User: The target is human colipase.

Target sequence: GIIINLENGELCMNSAQCKSNCCQHSSALGLARCTSMASENSECSVKTLYGIYYKCPCERGLTCEGDKTIVGSITNTNFGICHDAGRSKQ

Starting minibinder: GHDPSEKDDMEEFYRPNAPEMREMWERKVAEGRRDGDLSKKDLRMIELQIRSFEEFMEEERRQ

None of these binders has been made or tested; all structures and binding effects are predictions.

If the starting design, our first baseline, acquires p.Met21Phe and p.Glu55Ser, which way does binding move?

Expert: Probably nowhere; the prediction stays flat, and the baseline stands. The binder gains an aromatic ring in helix 2 and loses a negative charge in helix 3. Neither version is placed reliably on colipase, so there are no contacts to compare.

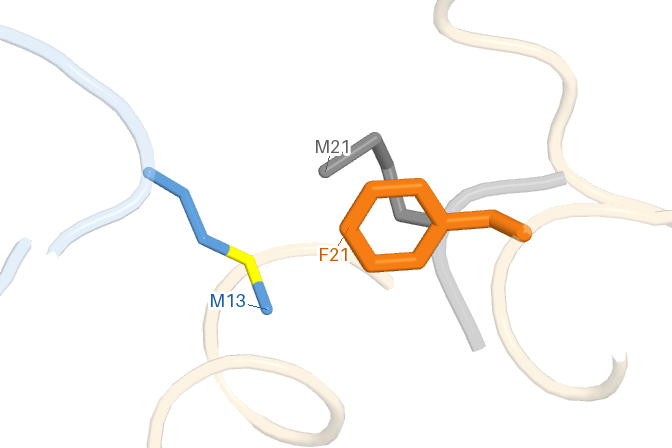
The p.Met21Phe edit with target Met13, showing the old side chain in gray, the new one in orange and the target in blue. These views use one predicted model apiece and draw its polar contacts as dashes; some don't hold up in repeat predictions, and the text doesn't count them.

User: Would ordering p.Phe13Met with p.Gln49Phe give me a better binder?

Expert: No, a worse one is predicted. Helix 1 gives up an aromatic ring, while helix 3 trades a hydrogen-bonding amide for one. With the binding arrangement uncertain before and after, the cause remains open.

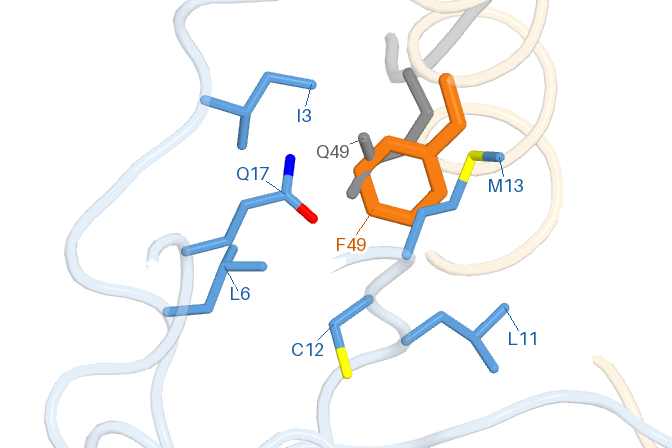
The p.Gln49Phe edit with target Ile3, Leu11, Met13 and Gln17.

User: With p.Asn17Phe and p.Met45Phe, is binding tightened or loosened?

Expert: Loosened, by the look of the prediction. These edits put rigid, oily rings in a binder loop and helix 3, but there is still no dependable interface to explain the decline.

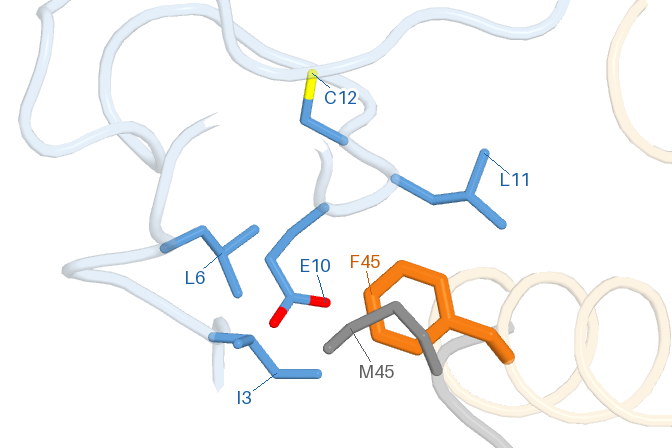
The p.Met45Phe edit with target Leu6, Glu10 and Leu11.

User: Suppose the baseline acquires p.Asp9Gln and p.Asp35Ser. Where does binding go?

Expert: Slightly upward in the prediction, so both edits enter the baseline. The binder now has a credible placement, with Gln9 in helix 1 grazing target Ala16 and Ser35 in helix 2 grazing target Leu29. Removing negative charges beside nonpolar side chains may help, though neither edit can be credited alone.

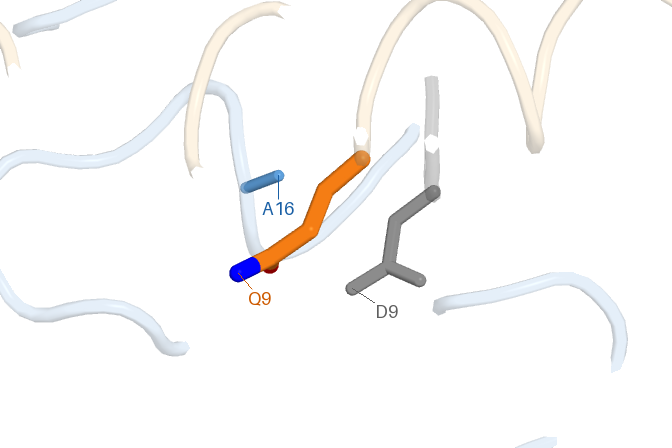
The p.Asp9Gln edit with target Ala16.

User: Would p.Glu6Pro with p.Asp37Leu make a better binder than I have now?

Expert: Yes, a better one is predicted, and it becomes the baseline. In helix 1, binder Glu6 has no consistent partner, whereas Pro6 rests against target Ile4. In the binder's loop, Asp37 only brushes target Leu29, while Leu37 packs against it. Both swaps plausibly suit these greasy residues better than acids do. Binder Gln9 also settles onto target Ala16, and binder Phe13 onto target Tyr50.

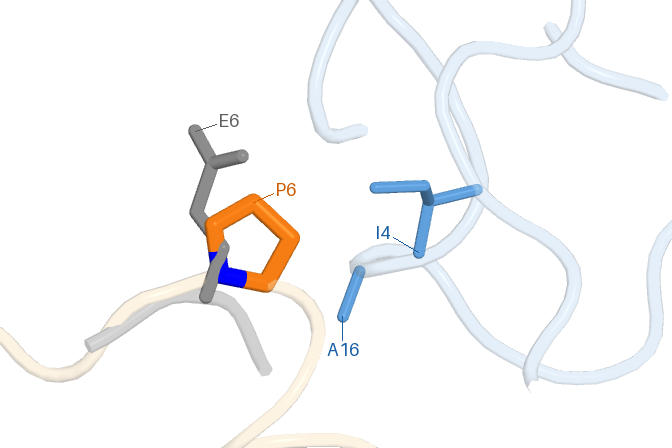
The p.Glu6Pro edit with target Ile4 and Ala16.

User: Do p.Gln9Arg and p.Asp42Tyr tighten or loosen binding?

Expert: They loosen predicted binding sharply. In the baseline, Gln9 meets target Ala16, while Asp42 in helix 3 lies against target Leu11 and forms a salt bridge with target Arg33. The variant has no reliable placement. Tyrosine cannot preserve that charge pairing, a likely cause, although the new arginine may contribute.

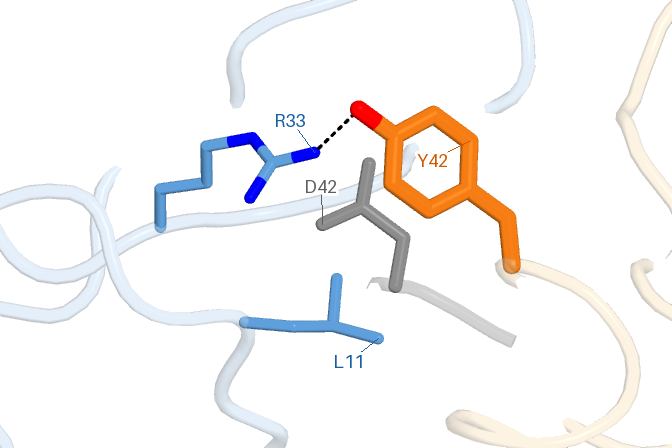
The p.Asp42Tyr edit with target Leu11 and Arg33.

User: If the baseline takes on p.Met10Gln, p.Phe13Glu and p.Asp42Tyr, which way does binding move?

Expert: Far downward, according to the prediction. In the baseline's helix 1, Met10 nestles among target Ile2, Asn14, Ala16 and Gln17, and Phe13 meets target Asn14 and Tyr50. Making both polar while removing the Asp42 salt bridge may undermine several anchors at once, and no convincing interface remains.

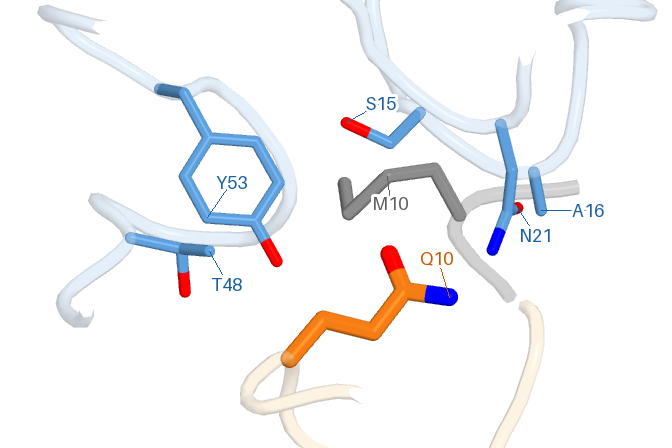
The p.Met10Gln edit, with the old binder overlaid on the new pose, and target Ser15, Ala16, Asn21, Thr48 and Tyr53.

User: Would ordering p.Phe13Glu, p.Trp25Tyr and p.Gln49Met get me a better binder?

Expert: No, a far worse one is expected. Besides Phe13, this round replaces binder Trp25, which reaches from helix 2 to target Cys12, Met13 and Leu31. It also replaces binder Gln49, which packs against target Ile3 and Met13 and hydrogen-bonds to target Gln17. The variant's placement is uncertain; reduced aromatic surface and the missing amide could both matter.

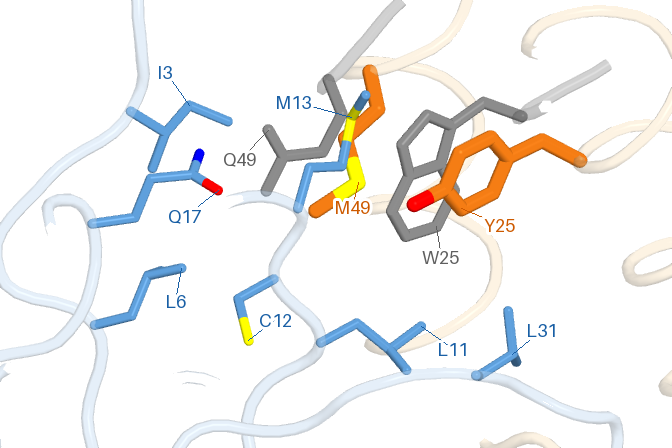
The p.Gln49Met and p.Trp25Tyr edits with target Ile3, Cys12, Met13, Gln17 and Leu31.

User: With p.Pro6Ile and p.Met10Phe, is binding tighter or looser?

Expert: Looser, as modelled. Binder position 6 shifts from target Ile4 to Ile2. Binder Phe10 keeps methionine's contacts with target Ile2 and Gln17 but loses Asn14 and Ala16, perhaps because a rigid ring follows this surface poorly.

Neighboring contacts rearrange too. Binder Gln9 leaves target Ala16 for a backbone hydrogen bond with target Asn14, binder Phe13 trades that Asn14 for target Gly51 and Ile52, and binder Glu11 loses target Ile2.

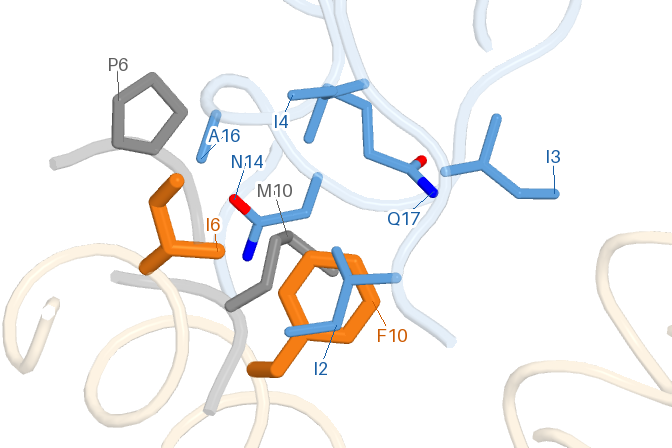
The p.Met10Phe and p.Pro6Ile edits with target Ile2, Ile4, Asn14, Ala16 and Gln17.

User: Where would binding go with p.Gln9Met and p.Leu48Arg?

Expert: Probably nowhere; it is computed to stay level, so the baseline holds. Binder Met9 covers target Ala16 as glutamine does. In helix 3, Leu48 only skims target Ile3, and Arg48 skims target Ile3 and Leu6, so the charge may be tolerated at the edge. Binder Met45 and Phe56 gain packing while Phe13 and Trp25 lose some.

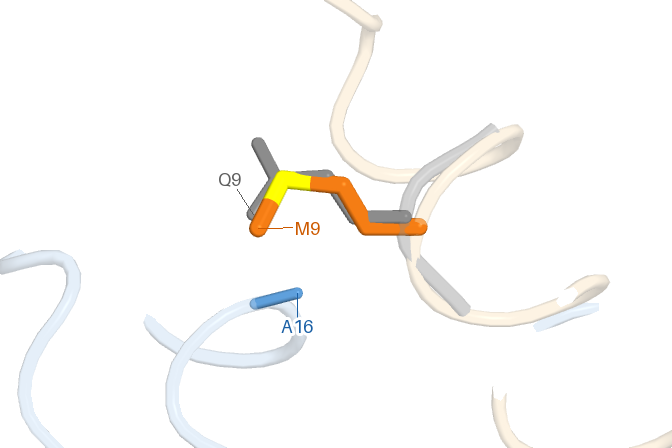
The p.Gln9Met edit with target Ala16.

User: Would p.Met10Asn, p.Glu11Val and p.Leu48Tyr give me a better binder?

Expert: No, the prediction is a worse one. The baseline has Met10's broad packing, Glu11 against target Ile2 and Leu48 lightly touching target Ile3; the variant cannot be placed with confidence. Short, polar asparagine may fail to fill methionine's space, but its effect is not isolated.

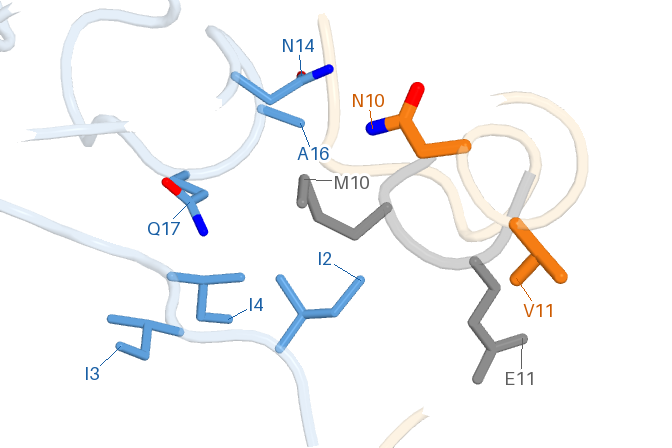
The p.Met10Asn and p.Glu11Val edits with target Ile2, Asn14, Ala16 and Gln17.

User: Is binding tightened or loosened by p.Trp25Val and p.Ile46Trp?

Expert: Slightly loosened, the prediction suggests. Binder Val25 keeps target Met13 but lacks tryptophan's reach to Cys12 and Leu31. From helix 3, Trp46 retains isoleucine's contact with target Leu11 and adds Leu31, possibly compensating in part. Binder Pro6, Phe13 and Lys28 also lose their packing against target Ile4, Tyr50 and Leu31, respectively.

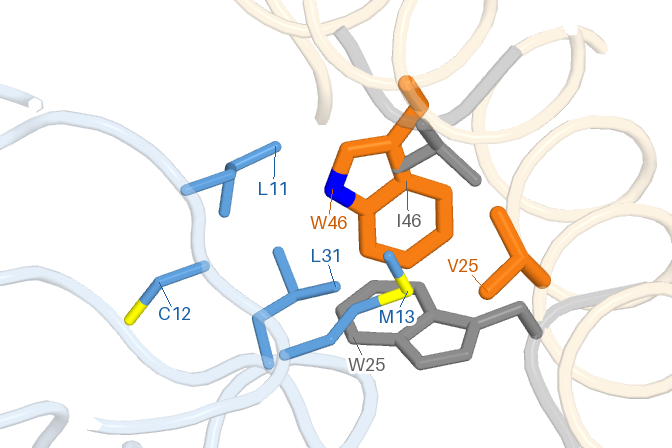
The p.Trp25Val and p.Ile46Trp edits with target Leu11, Cys12, Met13 and Leu31.

User: Suppose the baseline acquires p.Asp8Glu, p.Tyr14Leu and p.Phe53Ile. Which way does binding move?

Expert: Far upward in the prediction, and all three edits join the baseline. Binder Tyr14 only grazes target Ile2, Met13 and Gln17, and binder Phe53 has no lasting contact. Their replacements, Leu14 in helix 1 and Ile53 in helix 3, both press against target Met13. Smaller aliphatic groups may fit around that methionine better than rings do. Binder position 8 has no stable partner either way, though the edits' shares cannot be separated.

Binder Met10 also reaches target Met13, and binder Phe56 meets target Ile2. Binder Gln49 exchanges its Met13 contact for a hydrogen bond to the backbone of target Leu11.

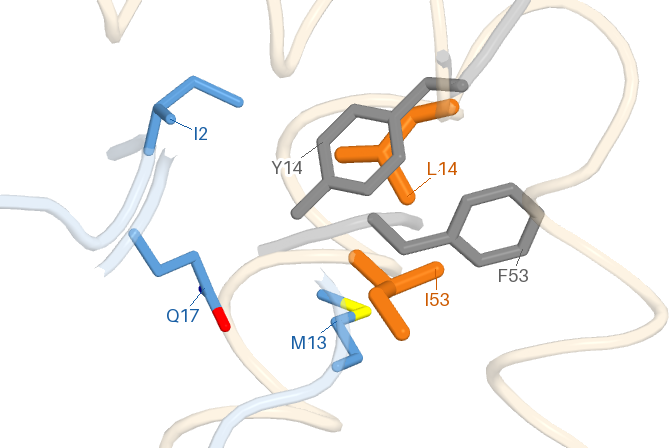
The p.Tyr14Leu and p.Phe53Ile edits with target Ile2, Met13 and Gln17.

User: Would ordering p.Lys7Trp, p.Phe13Tyr and p.Asp42Val improve on that?

Expert: No, a far worse binder is predicted. In the baseline, Lys7 in helix 1 lies along target Ile2, Phe13 contacts target Met13, Asn14 and Tyr50, and Asp42 pairs with target Arg33. No trustworthy arrangement survives the edits. The lost salt bridge is again a suspect, as are the added bulk and hydroxyl in helix 1.

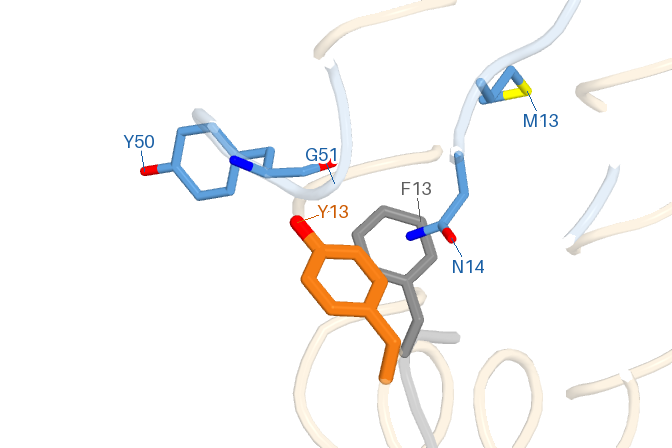
The p.Phe13Tyr edit with target Met13, Asn14, Tyr50 and Gly51.

User: With p.Glu11Lys, p.Trp25Leu and p.Glu26Ile, is binding tightened or loosened?

Expert: Seemingly neither, as computed, so the baseline stays. Binder Lys11 meets target Ile2 as glutamate does, suggesting that the carbon stem matters more than the charge. Position 26 in helix 2 makes no steady contact in either form. Binder Trp25 covers target Cys12 and Met13, whereas Leu25 merely brushes Met13.

Binder Phe13 and Leu14 also lose target Met13, and Gln49 loses its bond to the target backbone. New packing by binder Lys7, Glu31 and Met45, against target Ile4, Leu29 and Leu11 respectively, may offset this.

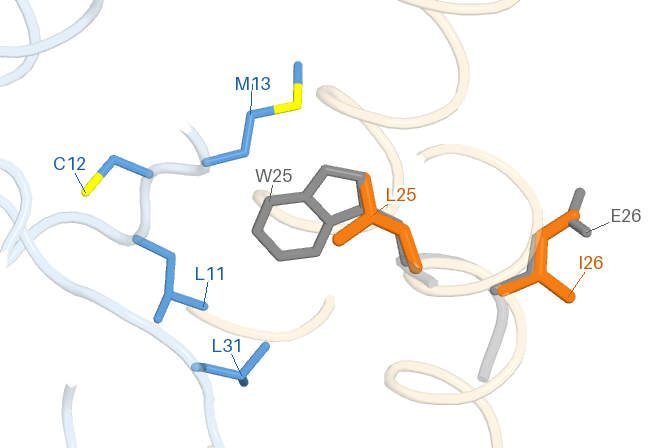
The p.Trp25Leu and p.Glu26Ile edits with target Leu11, Cys12, Met13 and Leu31.

User: If the baseline picks up p.Trp25Ala and p.Leu48Val, where does binding head?

Expert: Downward, by the prediction. Binder Ala25 loses tryptophan's hold on target Cys12 and Met13, while Val48 skims target Ile3 much as leucine does. Binder Met10, Phe13 and Leu14 all let go of target Met13, although binder Glu20 and Met21 pick up target Tyr50. Alanine may be too small to support the cluster around Met13.

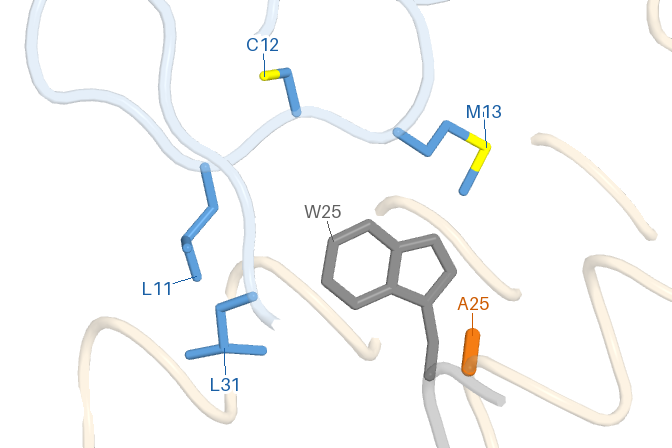
The p.Trp25Ala edit with target Leu11, Cys12, Met13 and Leu31.

User: Which design ranks best overall?

Expert: The baseline from round 13, predicted to bind far better than the start. It carries p.Glu6Pro, p.Asp8Glu, p.Asp9Gln, p.Tyr14Leu, p.Asp35Ser, p.Asp37Leu and p.Phe53Ile.

Its sequence: GHDPSPKEQMEEFLRPNAPEMREMWERKVAEGRRSGLLSKKDLRMIELQIRSIEEFMEEERRQ

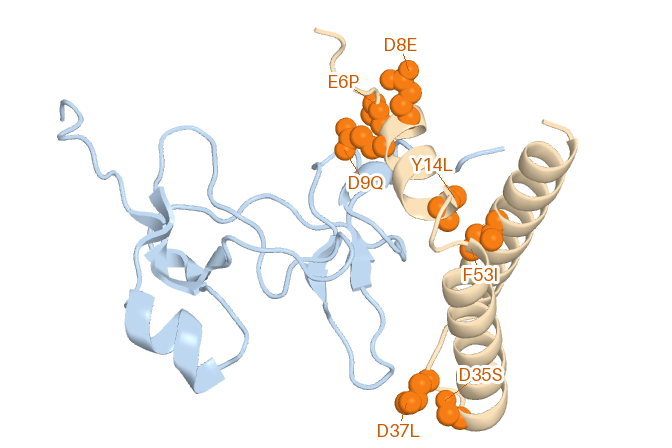
The final complex, with colipase in pale blue, the binder in pale orange and side chains that differ from the start as orange spheres.

User: What does colipase want from a binder?

Expert: The predictions favor a hydrophobic cradle for target Met13, built from binder Met10, Phe13, Leu14, Met21, Trp25 and Ile53. That means a flexible chain at 10, aliphatic groups at 14 and 53, and nonpolar bulk at 13 and 25. They also favor nonpolar partners farther out: binder Pro6 for target Ile4, Phe56 for target Ile2, and Leu37 and Leu38 for target Leu29.

The modelled polar contacts call for an acid at binder 42 facing target Arg33, a base at 41 facing target Glu10, and an amide at 49 bonding to target Gln17 and the Leu11 backbone.

Since edits come in groups, individual preferences remain inferences. Still, the predictions argue against acids at binder 6, 9, 35 and 37, polar replacements at 10 or 13, a ring at 10, a very small residue at 25, and giving up Asp42 or Gln49.